User: The target is a dinitrogenase iron-molybdenum cofactor biosynthesis domain-containing protein from Chlamydiota.

Target sequence: MKILVPSQGEDIISKIDNHFAKAKHFIFMDTDKDVWEIFENEFIHEKHSGDKIANKAKDLKIDTFIVKNIGPHAFDILTNQGIKIFYYEKGSIKDAISKLKKNELSQMFKANKKHGAILGED

Starting nanobody, numbered sequentially: EVQLVESGGGLVQPGRSLTLSCAASGFTVSSYKMGWYRQAPGKQRELVAAIRLSRTDYADSVKGRFTISRDNAKNSIYLQMNSLRPEDTALYYCAARVKGFSGPEIYWGQGTQVTVSS

Modelled complex:
Amino acid sequence: MKILVPSQGEDIISKIDNHFAKAKHFIFMDTDKDVWEIFENEFIHEKHSGDKIANKAKDLKIDTFIVKNIGPHAFDILTNQGIKIFYYEKGSIKDAISKLKKNELSQMFKANKKHGAILGED
Amino acid sequence: EVQLVESGGGLVQPGRSLTLSCAASGFTVSSYKMGWYRQAPGKQRELVAAIRLSRTDYADSVKGRFTISRDNAKNSIYLQMNSLRPEDTALYYCAARVKGFSGPEIYWGQGTQVTVSS
């Protein structure tokens, strides 16, 4: 699996970020190779940042996101590309990925954040 | 607010050693691919050494003579340069490889001059 997770920090032991579009960092995990990388959110200060992140996911060959919150437009962009979205309320990204590998996270089938929110445009 | 500040360059004689330092701020060096590049007059900038997690890579021209290392407590990387040669004369840059959704970017320090001359 190639996983992206919005992160409060710069490493895999960092907590999941509350916001998809306004996370400064994302953690990438390739579970087949057991390697992780940090992604910077260059769209963080842009309008429609969540949509821009979601539109890049196919080019990056991402198949899975783990999020706490995501807006309806970004959700639709990801799911229309066949990308799965899983919910994680709080904790480290390492723990979130571990739970995903054990099928302990719930898959999301709709967004859980108002579209057009002033804090983000997910 | 990412900053990379190199130090430790200077004039040294052939066969001597020198240690370069790069202090990073605005990010954590252990989380990124870090490296040293060099540019000699009239030449293109070339990779010298890189470090990510427990992996290191070296240019063939410096392998066995140069060692990259990382000190997480000081948020710094180092380049130990042994058996220096005149062809090692260059401006040495600290670099951080930052991945974004539109592709990778490299952030550069200002550079520190190394001159190997008798």
């Amino acid at each position: 699996m190639k996983i992206l997770v919005p992160s409060q920090g710069e490493d895999i032991i960092s907590k999941i970020d509350n916001h998809f579009a306004k996370a400064k960092h994302f953690i990438f995990m390739d579970t087949d190779k057991d390697v992780w990388e940090i992604f910077e959110n260059e769209f963080i200060h842009e309008k429609h940042s969540g949509d821009k992140i979601a539109n890049k996911a196919k080019d990056l060959k991402i198949d899975t996101f783990i999020v706490k919150n995501i807006g309806p437009h970004a959700f639709d962009i990801l799911t229309n590309q066949g990308i799965k979205i899983f919910y994680y309320e709080k904790g480290s990204i390492k723990d979130a990925i571990s739970k995903l590998k054990k099928n302990e996270l719930s898959q999301m089938f709709k967004a859980n954040k108002k579209h057009g929110a002033i804090l983000g445009e997910d | 607010e990412v900053q990379l500040v190199e130090s430790g360059g200077g004039l040294v004689q052939p066969g001597r050693s020198l240690t370069l330092s790069c202090a990073a701020s605005g990010f954590t060096v252990s989380s990124y691919k870090m490296g040293w590049y060099r540019q000699a007059p009239g030449k293109q900038r070339e990779l010298v050494a890189a470090i990510r997690l427990s992996r290191t890579d070296y240019a063939d021209s410096v392998k066995g003579r140069f060692t990259i290392s990382r000190d997480n407590a000081k948020n710094s990387i180092y380049l130990q340069m042994n058996s220096l040669r005149p062809e090692d004369t260059a401006l040495y840059y600290c670099a951080a490889r930052v991945k974004g959704f539109s592709g990778p970017e490299i952030y550069w320090g200002q550079g520190t001059q190394v001159t190997v001359s008798s």

Advisor: Every gain, loss or lack of change described here, like every structure, is a computational estimate rather than a measurement.

User: The first trial is F101Y, in the binder's CDR3. What happens?

Advisor: F101 sits against target F26, F39, N41, E42, F43, I53, K56 and L60, with a backbone hydrogen bond to E42. The mutation is predicted to strongly destabilize the complex. No reliable binding geometry emerges, but this largely hydrophobic pocket may be a poor place to bury a hydroxyl. The starting design remains the baseline.

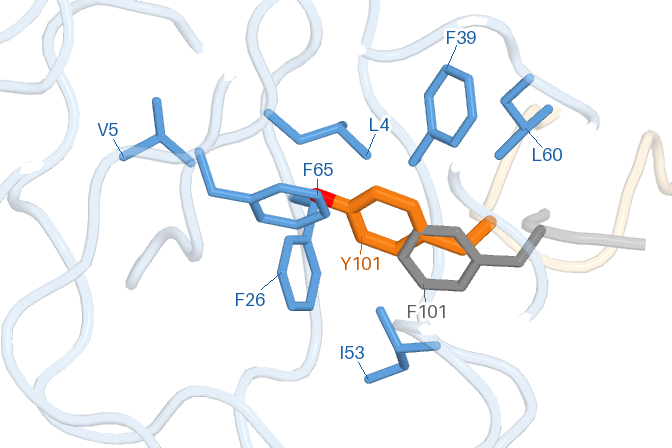
F101Y overlaid on the baseline pose near target F26, F39 and I53, with the old side chain gray, the new one orange and target residues blue. The close-ups each come from a single predicted structure, whose polar contacts are dashed; the text follows the consensus of the predictions, so the two can differ.

User: What about R97S, in the same loop?

Advisor: R97 only grazes target E37, yet serine is predicted to be harmful. The variant's placement is uncertain, and so slight a contact does not explain the loss.

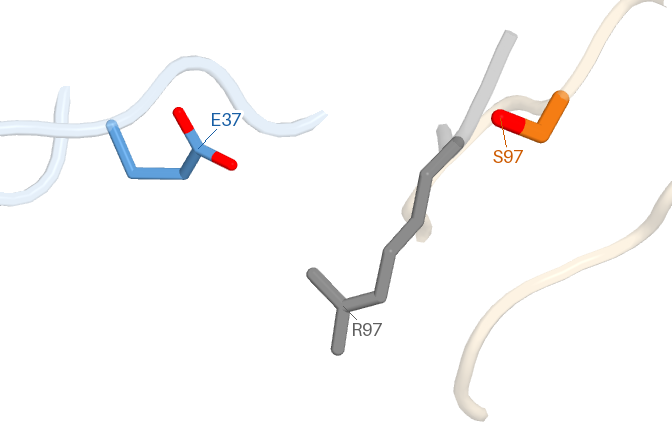
R97S beside target E37.

User: And S31N+R97F+F101Y?

Advisor: S31, in CDR1, rests on target E10 and hydrogen bonds to its backbone, while R97 brushes target E37 and F101 fills the pocket. The combination is predicted to destabilize the complex, and its contacts are unresolved. It includes the tyrosine already disfavored alone, but the roles of the other two mutations cannot be separated.

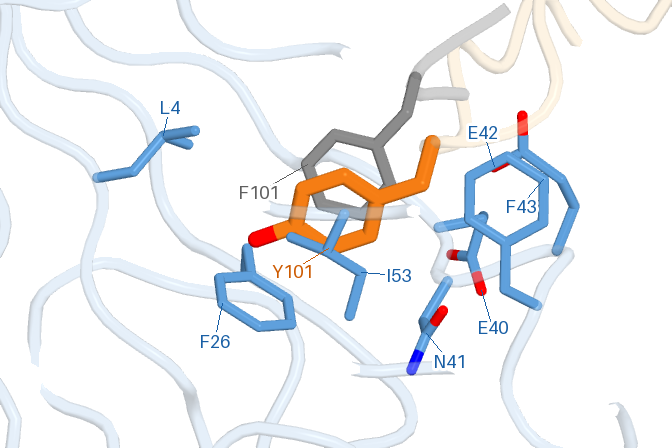
F101Y on the baseline pose, among target F26, F43 and I53.

User: How does F27P+Y32W+G100N fare?

Advisor: In CDR1, Y32 hydrogen bonds to target E10 and E40 and lies against I38. Binder F27 skims target E10, and G100 in CDR3 skims target F39, E40 and E42. This set is predicted to be harmful, with no dependable pose. Losing the tyrosine hydroxyl could matter, as could new backbone constraints in either loop.

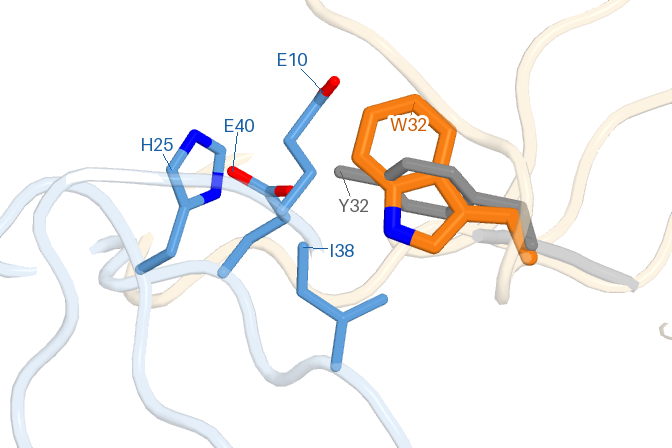
Y32W superimposed on the baseline pose, with target E10, I38 and E40.

User: What does K99N do?

Advisor: K99 forms a salt bridge with target E37, leans on F39 and shares a backbone-to-backbone hydrogen bond with E40. Asparagine is predicted to destabilize the complex. Its contacts are uncertain, but it may suit this pairing with a target strand poorly, since it tends to disfavor strand conformations.

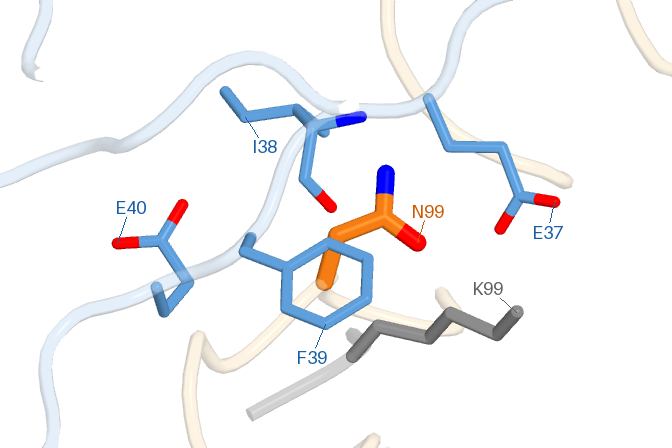
K99N placed on the baseline pose, along target E37 through E40.

User: Suppose the mutations are K99G+F101Y+S102R.

Advisor: K99 lies along that strand, F101 occupies the pocket, and S102 hydrogen bonds to target E42 through both backbone and side chain. Replacing all three is predicted to be very harmful. No convincing pose results, and a floppier loop may compound the pocket tyrosine's problem.

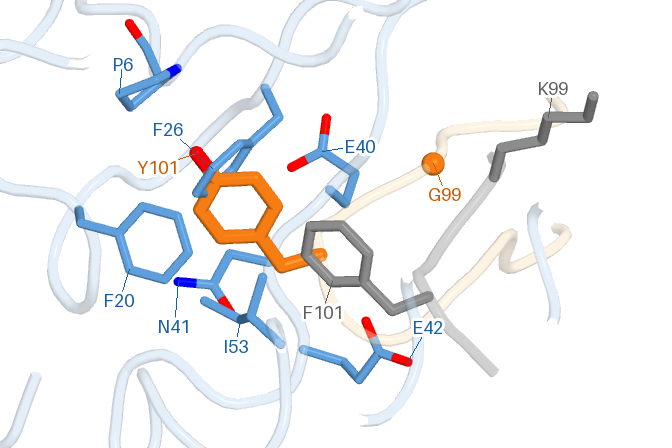
F101Y and K99G overlaid on the baseline pose, near target F26, E40 and E42.

User: What about F101N alone?

Advisor: F101 touches nonpolar target residues including F26, F43 and I53. A large destabilization is predicted. The variant cannot be placed with confidence, but a small polar amide would probably leave the pocket underfilled.

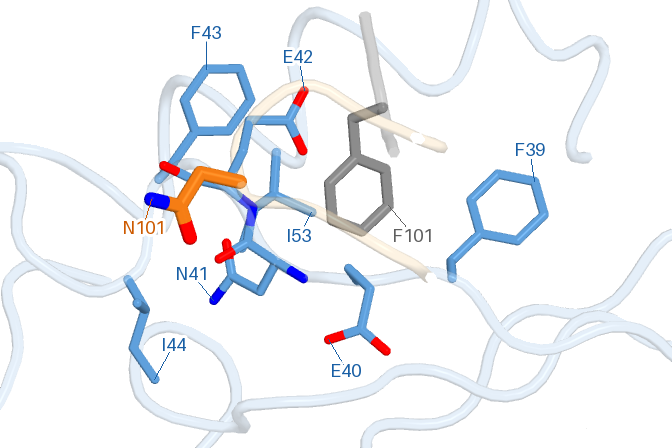
F101N set on the baseline pose, with target F39, F43 and I53.

User: And F101M?

Advisor: This replaces the same ring between target F26, I53 and their neighbors. Methionine is predicted to be harmful, though less so than asparagine. Its contacts are unresolved; it plausibly supplies the hydrophobicity without the flat, rigid shape.

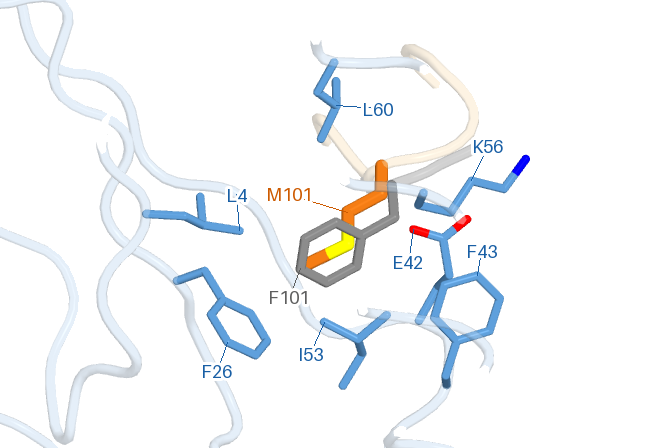
F101M among target F26, I53, K56 and L60.

User: How about F101W?

Advisor: Here the ring lying against target F26, F39 and F43 gives way to a larger one. That is predicted to destabilize the complex, less severely than tyrosine does. There is no trustworthy pose, but the series suggests that the pocket selects for size and shape as well as low polarity.

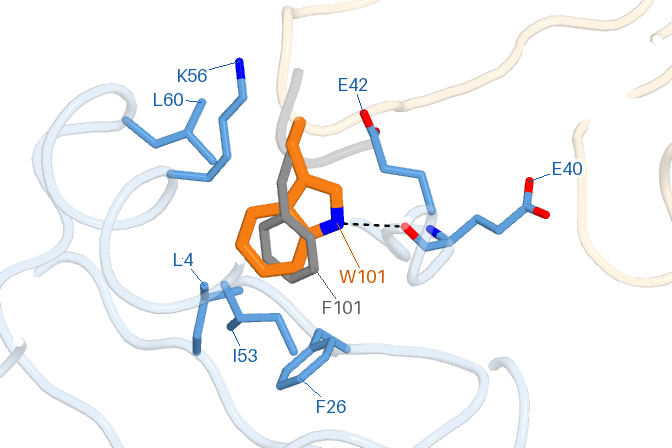
F101W with target F26, I53, K56 and L60.

User: What comes of K99T+G100Y+E105K?

Advisor: K99 bridges to target E37 and contacts F39 and E40, G100 lightly touches target F39, E40 and E42, and E105 has no persistent partner. Together the mutations are predicted to strongly stabilize the complex, and all three enter the baseline.

T99 keeps the backbone bond to target E40, rests on E37 and F39, and hydrogen bonds to E37, so the salt bridge is dispensable here. Y100 lies against target E40 and E42, while K105 makes no lasting contact. Threonine's preference for strands, the added aromatic surface and removal of a negative charge near an acidic site could each contribute, but none is isolated.

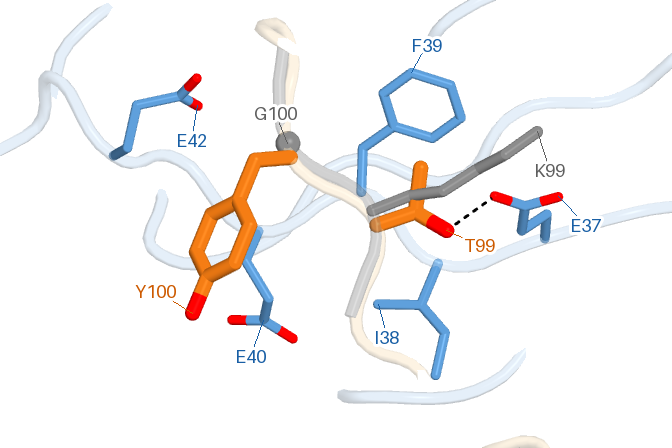
K99T and G100Y beside target E37, F39, E40 and E42.

User: From that baseline, what does Y32F+L53F+F101I do?

Advisor: Y32 hydrogen bonds to target E10 and E40, L53 in CDR2 rests on target W36, and F101 holds the pocket. The trio is predicted to be very harmful. F32 still touches target I38 and E40 but loses both hydrogen bonds, and F53 stays on target W36. I101 gains a backbone bond to target E40 but stops packing against F39 and E42. Binder S31, V98 and T99 also lose contacts. The missing hydroxyl and altered pocket fit are both plausible causes.

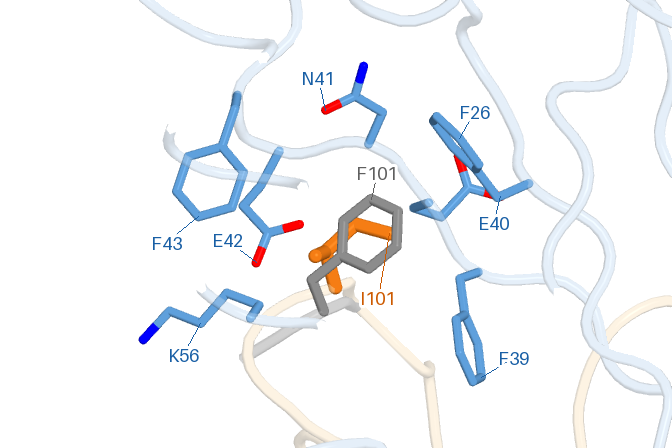
F101I near target F26, F39, F43 and K56.

User: And T28H+V98H+F101R?

Advisor: T28 in CDR1 hydrogen bonds to target E10, V98 sits against target E40, and F101 is in the pocket. The prediction is a strongly destabilized complex with no well-defined pose. Burying arginine's charge is probably costly, though the other mutations may share the blame.

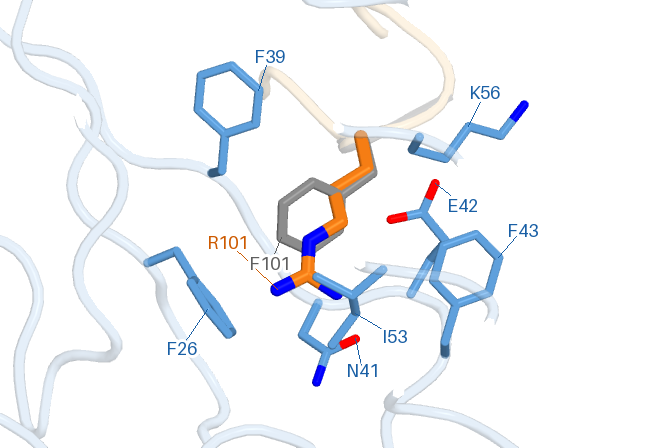
F101R overlaid on the baseline pose, amid target F26, F39, F43 and I53.

User: What happens with T99Y+Y100R+F101Y?

Advisor: T99 contacts target E37, F39 and E40, and Y100 covers target E40 and E42, next to F101 in its pocket. Changing this stretch is predicted to be very harmful. The new contacts are uncertain, but the pocket tyrosine is again a suspect.

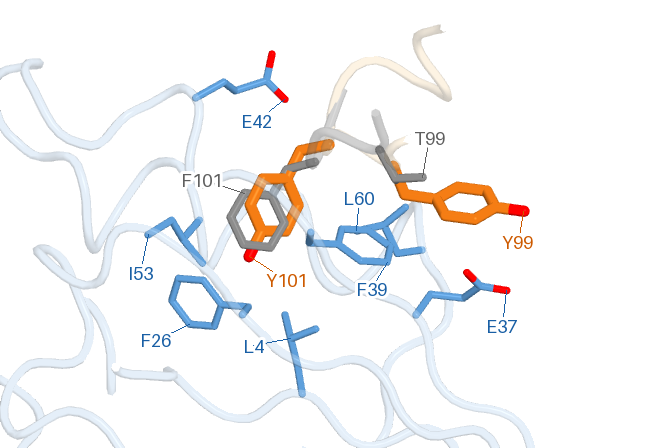
F101Y and T99Y with target F26, E37, F39 and I53.

User: How does Y32K+T99M+F101S compare?

Advisor: Y32 links target E10 and E40, T99 pairs with the target strand, and F101 reaches target F26 and I53. These mutations are predicted to greatly destabilize the complex, leaving no reliable pose. Removing aromatic rings from both CDR1 and CDR3 likely strips away too much packing.

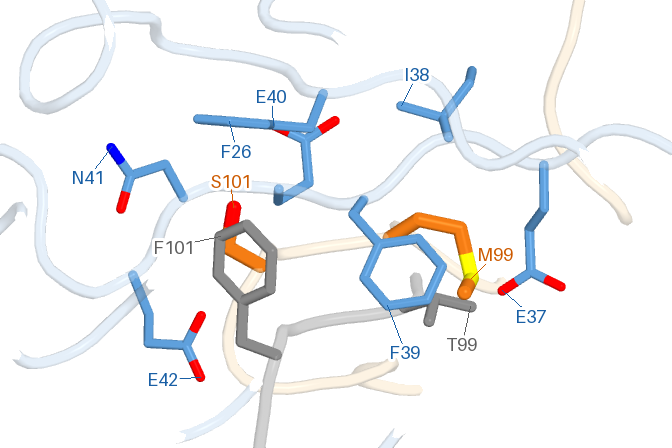
F101S and T99M on the baseline pose, near target F26, E37 and F39.

User: What about V98Y?

Advisor: V98 lies against target E40. Tyrosine is predicted to be helpful, and it joins the baseline. Y98 touches the same glutamate, while binder S31 gains contact with target W36 and T99 loses its hydrogen bond and packing with target E37. The ring may cover E40 more fully, although the contacts alone do not settle the reason.

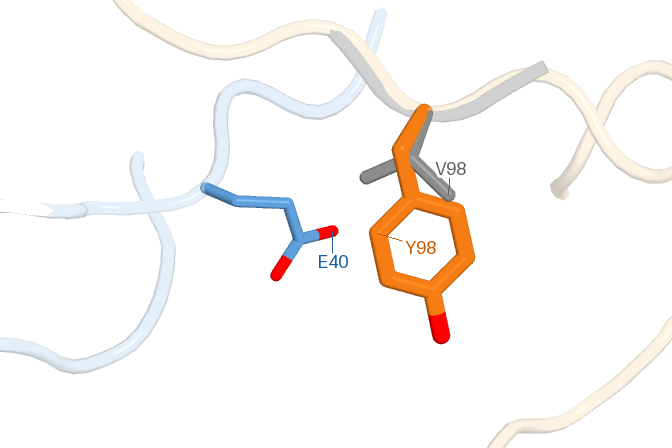
V98Y next to target E40.

User: On that baseline, what does T99Y+Y100R+F101L give?

Advisor: T99 now touches target F39 and the backbone of E40, Y100 covers target E40 and E42, and F101 remains in the pocket. Strong destabilization is predicted. Y99 adds packing with target E37, but neither R100 nor L101 packs against target E42, and L101 also misses N41. Binder T28 and Y32 lose hydrogen bonds too. Reduced packing and a disturbed CDR1 may outweigh gains such as a salt bridge from binder R52 to target E37.

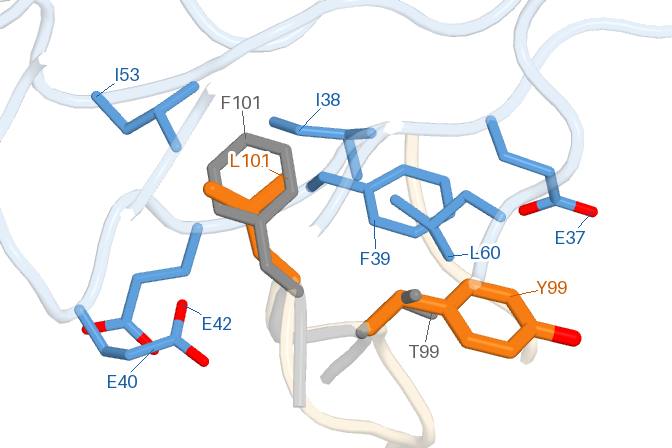
F101L and T99Y alongside target E37, F39, E42 and I53.

User: And Y98I+T99L+I106Y?

Advisor: Y98 rests on target E40, T99 follows the target strand, and I106 has no consistent contact. This set is predicted to be harmful. I98 hardly reaches target E40, L99 keeps the backbone pairing and adds packing with target E37, and Y106 finds no steady partner. Binder R52 and R97 gain salt bridges to target E37, while CDR1's hydrogen bonds to target E10 rearrange. Poorer coverage of E40 would fit the V98Y result, but is not isolated here.

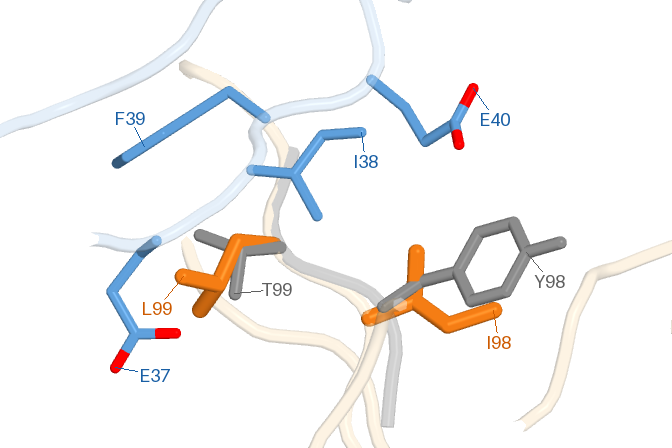
T99L and Y98I along target E37 through E40.

User: What does Y32M+L53F+Y100R do?

Advisor: Y32 bonds to target E10 and E40, L53 touches target W36, and Y100 lies over target E40 and E42. The combination is predicted to strongly destabilize the complex. M32 merely grazes target I38, F53 remains on target W36, and R100 keeps its position's packing while adding a salt bridge to target E40. Loss of the Y32 network is a likely cause, though the other two mutations also appear only in disfavored combinations.

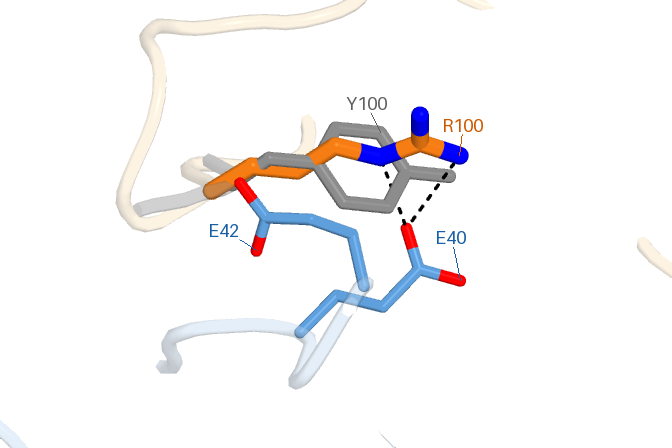
Y100R beside target E40 and E42.

User: Which design is best overall?

Advisor: The one carrying V98Y+K99T+G100Y+E105K, which is predicted to form a much more stable complex than the starting nanobody.

Its sequence: EVQLVESGGGLVQPGRSLTLSCAASGFTVSSYKMGWYRQAPGKQRELVAAIRLSRTDYADSVKGRFTISRDNAKNSIYLQMNSLRPEDTALYYCAARYTYFSGPKIYWGQGTQVTVSS

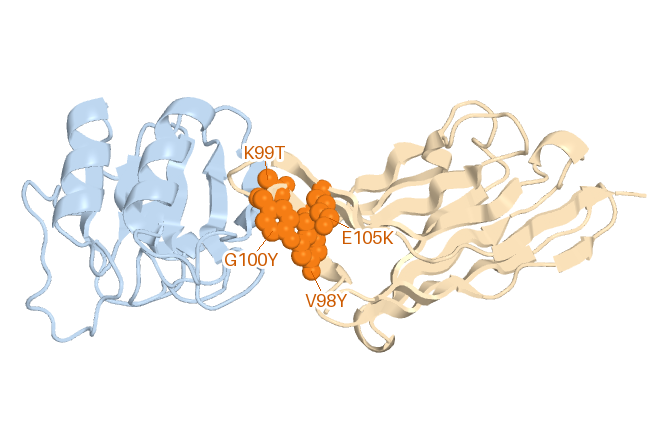
The whole final complex, with the target pale blue, the binder pale orange and side chains that differ from the start as orange spheres.

User: What does this target want from a binder?

Advisor: The predictions favor phenylalanine at binder position 101, in the pocket lined by target F26, F39, F43 and I53. Beside it, they favor tyrosines at 98 and 100 against target E40, flanking a threonine at 99 that pairs with the target backbone. Only Y98 has its benefit isolated; T99, Y100 and K105 are supported as a group.

The preferred model also keeps Y32, whose hydroxyl can link target E10 and E40. Small polar T28 and S31 bond to target E10, S102 bonds to target E42, and R52 and L53 meet target W36, though none of these is varied alone.

The predictions argue against replacing F101, even with another aromatic, against R97S or K99N, and against combinations that remove Y32. Despite the acidic surface, designs that gain salt bridges while giving up aromatic contacts fare worse, so the predictions favor preserving those rings and their hydrogen bonds first.